A minibinder against a bacterial prophage protein

The starting design is a 64-residue minibinder with four helices. It lies against a bacterial prophage protein, reaching the target's strands with its first helix and the loop that follows.

Target sequence: MTHPETLRPVTVTRDRNGFWTHPHYFAPASDEATQTEFSDWMRQHRLTCATRWMENDAPPHVIAAWEKGIQDVSDWHPSAPEGEGWFMGSIHDTEDGPVCVWLREVK

Starting binder sequence: VSERDRFLVDPRENLFPRIRALARRLGLPNGKALFRRVREEPGGRTRRAFARALLAELERRAAR

Predicted structure:
């Protein structure tokens, strides 16, 4: 009956292209990351999440540059979700473009 | 439904930025069109396995 430690906020240090991942962020165990596996990870760490997609959240010049193939989203500052306690989990690329995953502790 | 889980990748592998960089060098589209073909095939691969296969294929093309 070991309590898994929840993730704590850490200083966000985005790379040259604006990406960053929390040192203890979700790591899939297999070749397919599933909603079930992610949900289990969040439950184990007493977390919930919210996402922000660069294509919906970034300034127009960031979106336009990305669409031209320029992989630099450092001028995108992902909007925090409403409410207190949100901290950044990851800013990373996907097949659908960059996403920011916000995390919050569930008490 | 499946679109809700597309953020579920391992960012530490850096697969998608590498794929996009090679695609740009090869004159291929950037964005969702680059990945659409595999998602429509029967018997589909996992997103991670597809991305690794695509990366390997683009590396082979770039080496020619």

All complexes here are modeled, and the binding outcomes are predictions drawn from them, not measurements.

Binder F7 sits among target F38, T51, W53, V99 and V101, a largely hydrophobic pocket. In the next loop, binder P11 and R12 rest on target Y25. The second helix lays F16 and R20 against the target loop around D93, while the third and fourth present basic side chains to acidic target residues, including E95 and D31. Each step makes replacements in the baseline, meaning the best binder so far.

With R12G/R48L/A49R in place, the target is predicted to be engaged less well than by the starting baseline. Binder R12 hydrogen-bonds to the backbone of target Y25 and F26, whereas glycine holds no lasting contact. In the fourth helix, L48 still touches target D31 but lacks arginine's hydrogen bond to the target S30 backbone. A new salt bridge from R49 to target E32 apparently does not offset these losses.

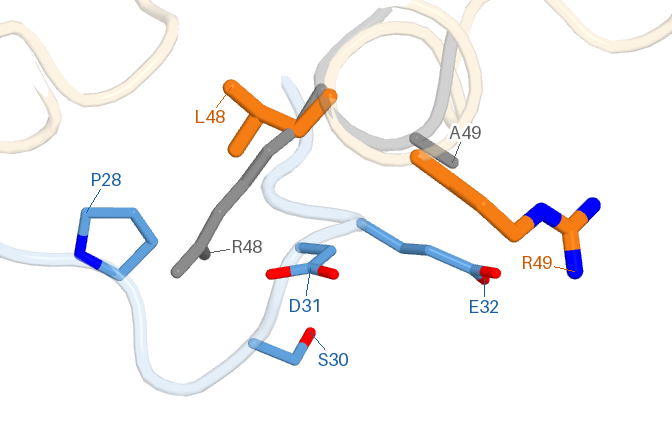
R48L and A49R are shown near target S30, D31 and E32, with old side chains gray, new ones orange and target residues blue. Throughout, dashed lines are the polar contacts of just the one model drawn; only those that persist from model to model count as bonds in the text.

As a variant of the baseline, R12P/T46S/R47P is a far weaker predicted binder. It cannot be placed reliably on the target, so its contacts are unknown. Proline at 12 removes the group that donates hydrogen bonds to the target backbone, and proline at 47 may distort the fourth helix, where T46 meets target E32.

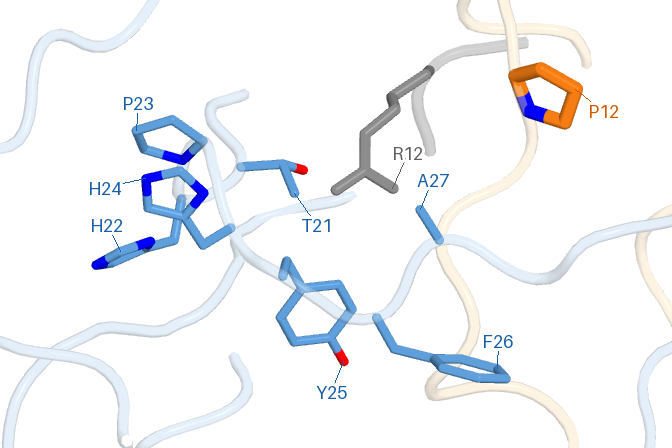
R12P is shown beside target residues T21 through A27.

With D10L/T46N, computed binding comes out weaker than for the baseline. Binder D10 ordinarily rests on target P28, and T46 on target E32, but the variant's position is uncertain. Exchanging a small charged residue for a hydrophobic one may alter the binder's loop, although the old contacts offer no clear explanation.

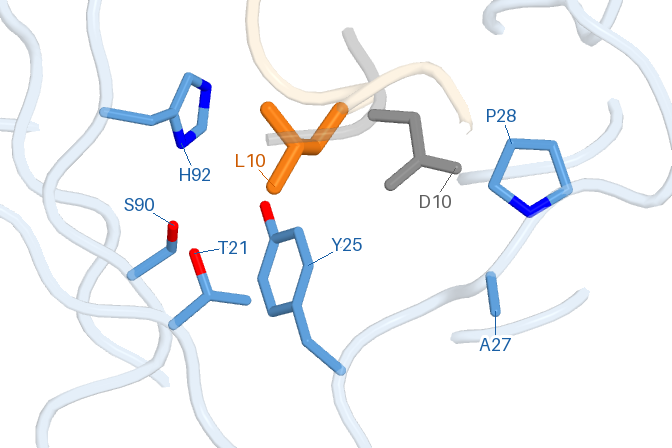
D10L is shown near target Y25, P28 and H92.

With F7E/V38I in place, modeled engagement of the target is poorer than the baseline's. No dependable arrangement emerges. Binder V38, in the third helix, has no regular target partner, while F7 fills the hydrophobic pocket. Burying a glutamate there would plausibly be costly, since its charge must shed water with little in return.

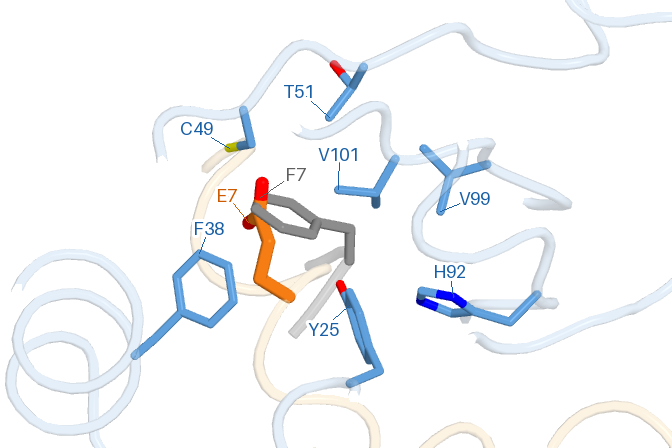
F7E is shown among target F38, T51, V99 and V101.

The F7R/L8G/V9P variant is expected to be a much weaker binder than the baseline. Its placement is unresolved. Arginine brings charge to the pocket position, glycine removes the leucine that lies on target A33, Q35 and F38, and proline constrains a loop position that only grazes the target. Both nonpolar packing and backbone shape may suffer.

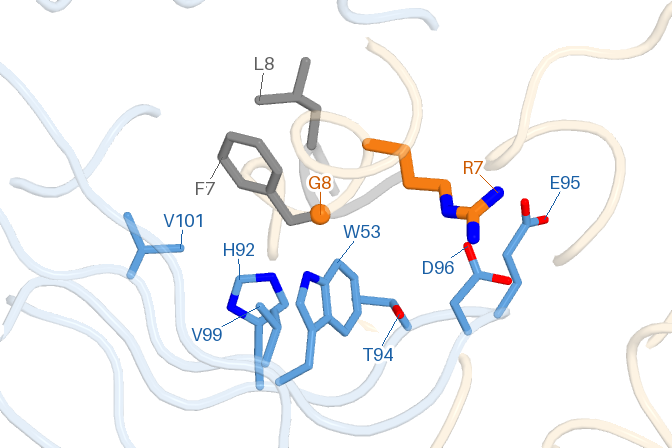
F7R and L8G are shown near target W53, H92, V99 and V101.

With F16N/R20H/R48Y, predicted binding comes out far weaker than for the baseline. There, binder F16 covers target D93 to E95, and R20 lies on target W66 while forming a salt bridge with target D93. Asparagine offers less surface, and the shorter, mostly neutral histidine is unlikely to keep that bridge. Tyrosine also removes a positive charge beside target D31, though no reliable complex is available to confirm these effects.

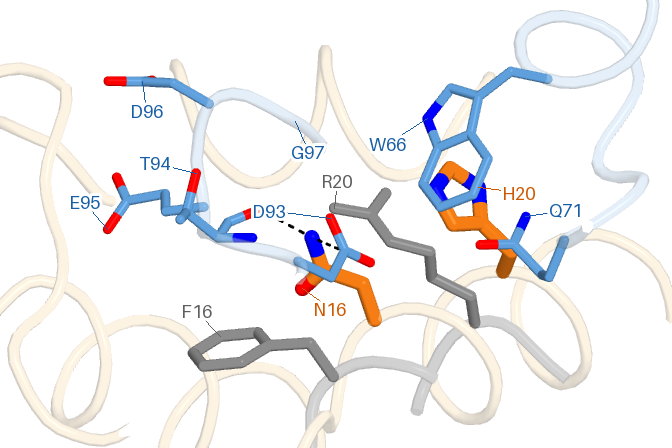
R20H and F16N are shown near target W66, Q71, D93 and E95.

With V38I/E40A/R45K in place, the target is predicted to be engaged better than by the baseline, and all three replacements carry forward. None of these positions, in the third and fourth helices, touches the target consistently before or after, so contacts do not explain the gain. Altered internal packing, or less negative charge near an acidic target, may contribute.

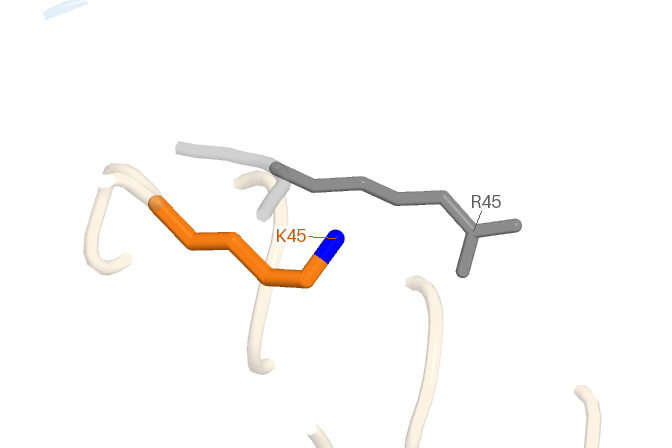
R45K is shown with no target residue close enough to draw.

As a variant of this new baseline, R6L/R12K/R47K is a far weaker binder in the model. Binder R6 forms salt bridges with target E95 and D96, whereas leucine merely brushes target Q35. K12 keeps its charge but loses the hydrogen bonds to the backbone of target H22, Y25 and F26, suggesting that these need arginine's broad array of donors. K47 preserves the bridge to target E95, but binder F7 slips from target W53, and L8 from target T34 and Q35.

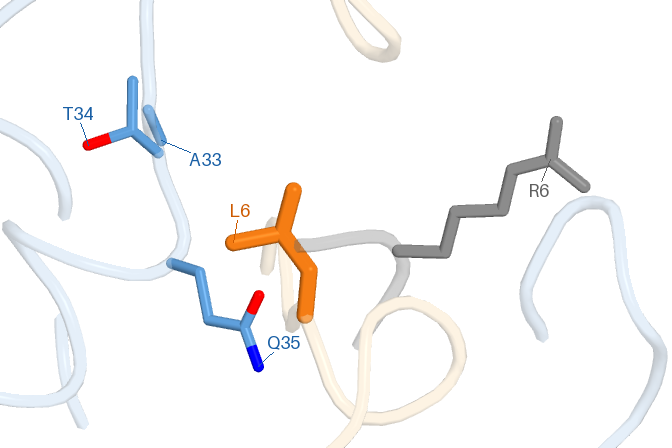
R6L is shown near target A33, T34 and Q35, with the old binder laid onto the new pose.

With L15P/A33E/T46N, computed binding comes out stronger than for the baseline, which this variant replaces. Positions 15 and 33, in the second and third helices, remain without regular target partners, and N46 rests on target E32 as threonine does. Binder V9 gains packing against target H92. Proline may help shape the nearby loop, but no single replacement can be credited.

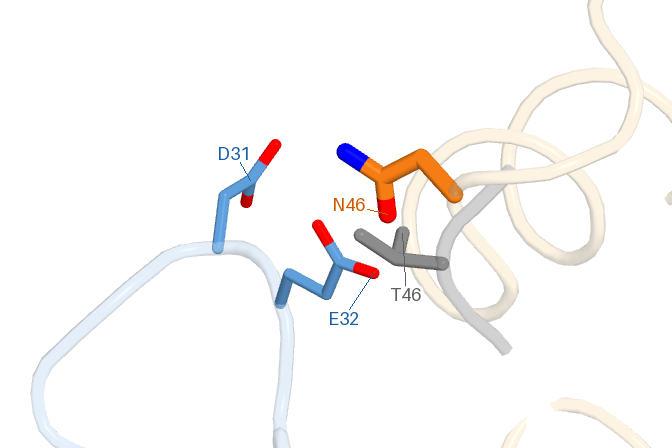
T46N is shown beside target D31 and E32.

With R6P/L8R/N46T in place, predicted engagement falls below the baseline's. Position 6 trades its salt bridge with target D96 for packing on target W53 and V99 and a backbone hydrogen bond to target H92, the very contacts that binder F7 now loses. R8 only skims the target helix that leucine lies against. New contacts, including a hydrogen bond from T46 to the target D31 backbone, seem insufficient to compensate.

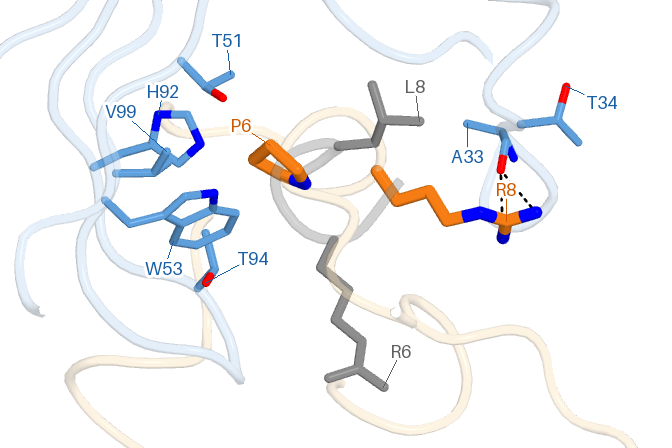
R6P and L8R are shown near target T34, W53, H92 and V99.

The N14R/R47F variant is modeled as a much weaker binder than the baseline. Binder N14, in the loop, normally hydrogen-bonds to the backbone of target D93, and R47 pairs with target E95. Phenylalanine cannot form that salt bridge, and arginine may be too long to stand in for asparagine. Where the variant sits is unclear.

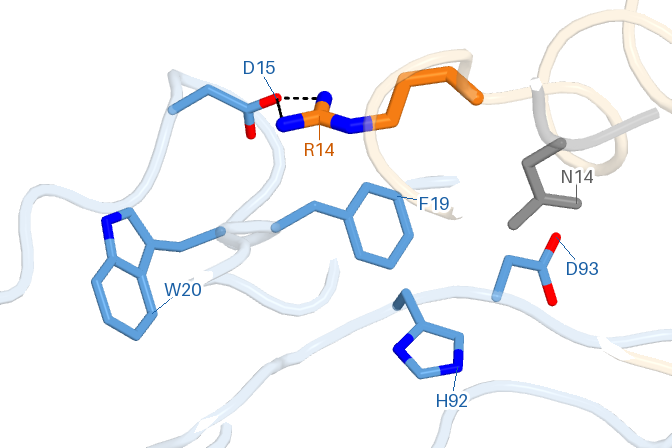
N14R is shown near target W20, H92 and D93.

With R6P/N30P, predicted binding comes out weaker than for the baseline. P6 again gives up the bridge to target D96 and takes over from F7 at target W53, V99 and H92, while F7 shifts toward target C49. P30 loses only a glancing contact with target E67. The recurrence suggests that proline at 6 changes how the binder fits the pocket, even with L8 retained.

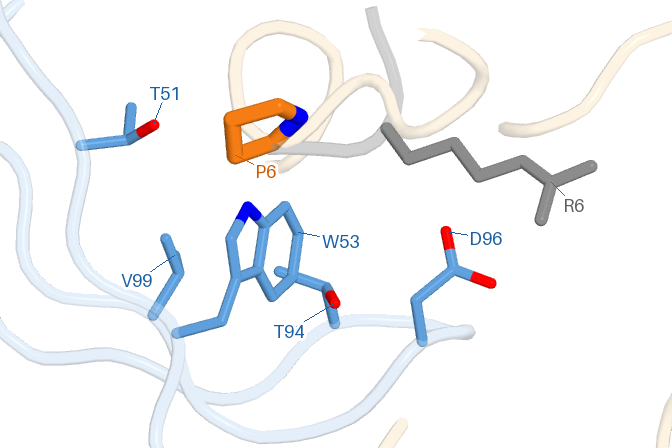
R6P is shown near target W53, D96 and V99.

With I38V/N46T in place, the target is expected to be engaged far less well than by the baseline. Both replacements restore starting residues. Neither isoleucine nor valine at 38 has a persistent target contact here, and either residue at 46 rests on target E32. The contacts leave this large loss unexplained.

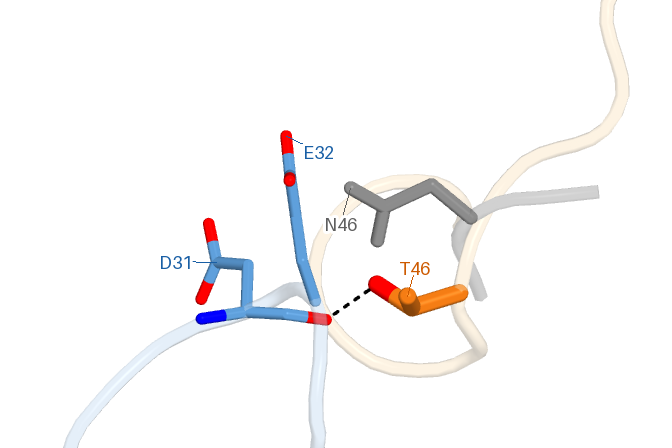
N46T is shown beside target D31 and E32.

As a variant of the baseline, L8G/V9N/R48K is a far weaker predicted binder. It has no well-defined position. Glycine removes the side chain lying on target T34, Q35 and F38, and asparagine puts a polar group where valine meets target H92 and T94. Lysine keeps the charge near target D31 but may not reproduce arginine's hydrogen bond to the target S30 backbone.

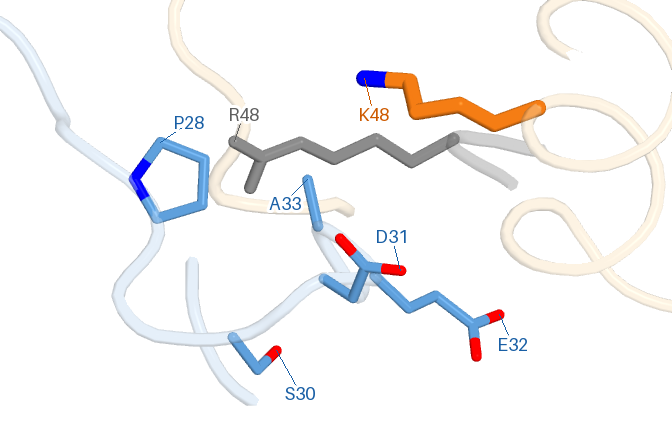
R48K is shown near target S30, D31 and E32, with the variant laid onto the earlier design's pose.

With R12M/F16E/F35Y, modeled binding comes out much weaker than for the baseline. The new contacts cannot be trusted, but methionine lacks arginine's donors for the target backbone, and E16 would face likely repulsion from target D93 and E95. Tyrosine adds a hydroxyl to the third-helix ring that meets target E95, with unknown effect.

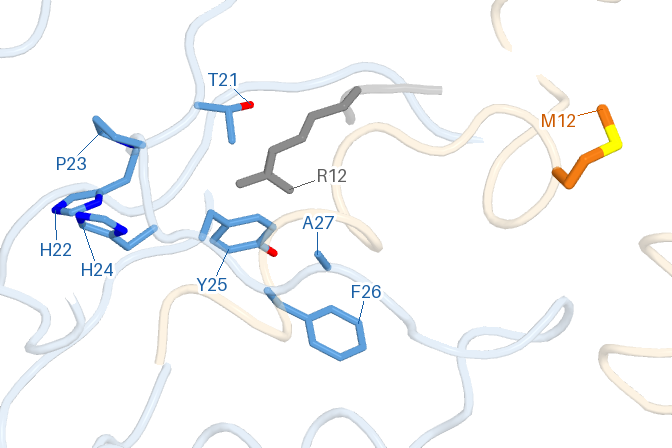
R12M is shown beside target T21 through A27, with the variant laid onto the earlier design's pose.

With F7Y/P11Q/P17S in place, computed engagement is far poorer than the baseline's. No convincing complex results. Tyrosine keeps the ring, but its hydroxyl may be hard to accommodate in the pocket. Binder P11 lies on target T21, Y25 and H92, and P17 on target D93, so replacing them may cost both packing and rigidity.

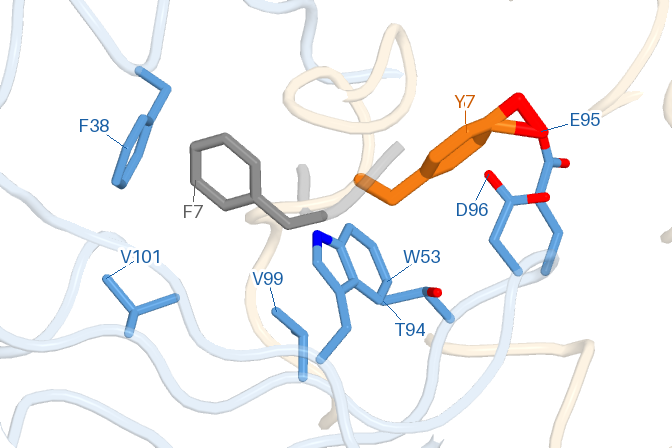
F7Y is shown among target F38, W53, V99 and V101.

The G43D/N46T variant is a stronger predicted binder than the baseline and is carried forward. Loop position 43 has no lasting target contact either way, and position 46 lets go of target E32. Elsewhere, binder V9 exchanges packing on target H92 for a backbone hydrogen bond. Binder I38 and R39 settle against target E95, although that residue loses its salt bridge with R39 and its hydrogen bond with R20. The benefit appears indirect, and since N46T also occurs in weaker variants, threonine cannot be called generally preferable.

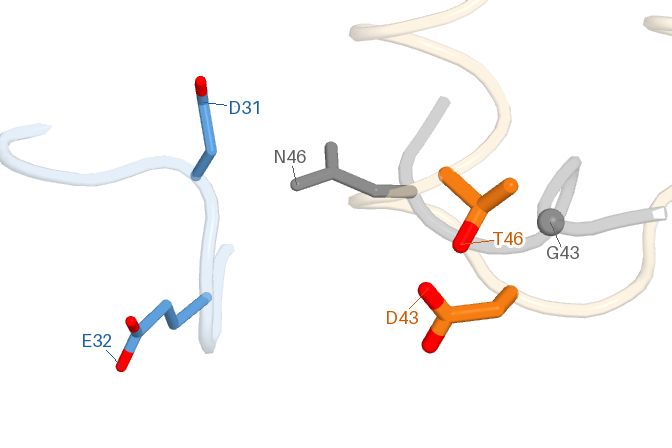
N46T and G43D are shown with target D31 and E32.

With R12E/F16Q, predicted binding comes out far weaker than for this baseline. Binder R12 by now hydrogen-bonds to the backbone of target H22, P23, Y25 and F26, and glutamate cannot donate to carbonyl oxygens. Glutamine removes the aromatic face lying along target D93 to E95. Either loss could explain why the variant finds no settled position.

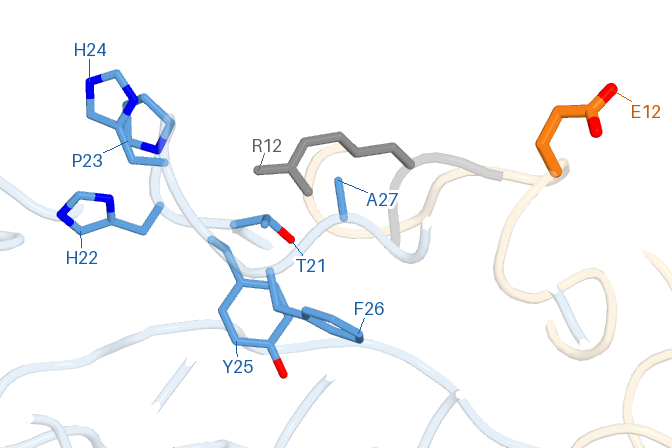
R12E is shown beside target T21 through A27, with the variant laid onto the earlier design's pose.

The best design overall carries L15P/A33E/V38I/E40A/G43D/R45K, with position 46 back at threonine. It is predicted to bind far better than the start, through a confidently modeled interface.

Final binder sequence: VSERDRFLVDPRENPFPRIRALARRLGLPNGKELFRRIRAEPDGKTRRAFARALLAELERRAAR

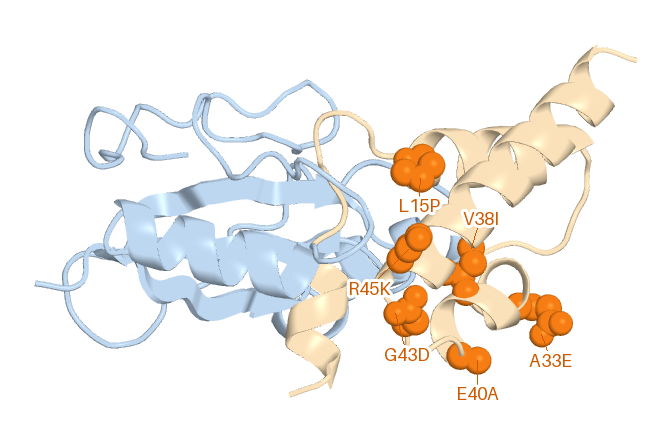
The whole final complex is shown with the target pale blue, the binder pale orange and side chains that differ from the start as orange spheres.

The predictions favor a binder with phenylalanine at 7 in the target's hydrophobic pocket, leucine at 8 against target F38, and proline at 11 on target Y25. They favor arginine at 12 to bond with the target backbone, and N14, an aromatic F16, P17 and R20 around target D93. Basic side chains suit the acidic surroundings: R6 and R39 pair with target D96, R47 with target E95, K45 with target E32, and R48 and R52 with target D31.

The same predictions argue against charged or more polar residues at 7, glycine or arginine at 8, proline or leucine at 6, polar residues at 16, and giving up arginine at 12, even for lysine. Because the replacements come in groups, these preferences are inferences. The predicted gains all come from variants that leave the central side chains intact and adjust positions at the edge of the interface or away from it.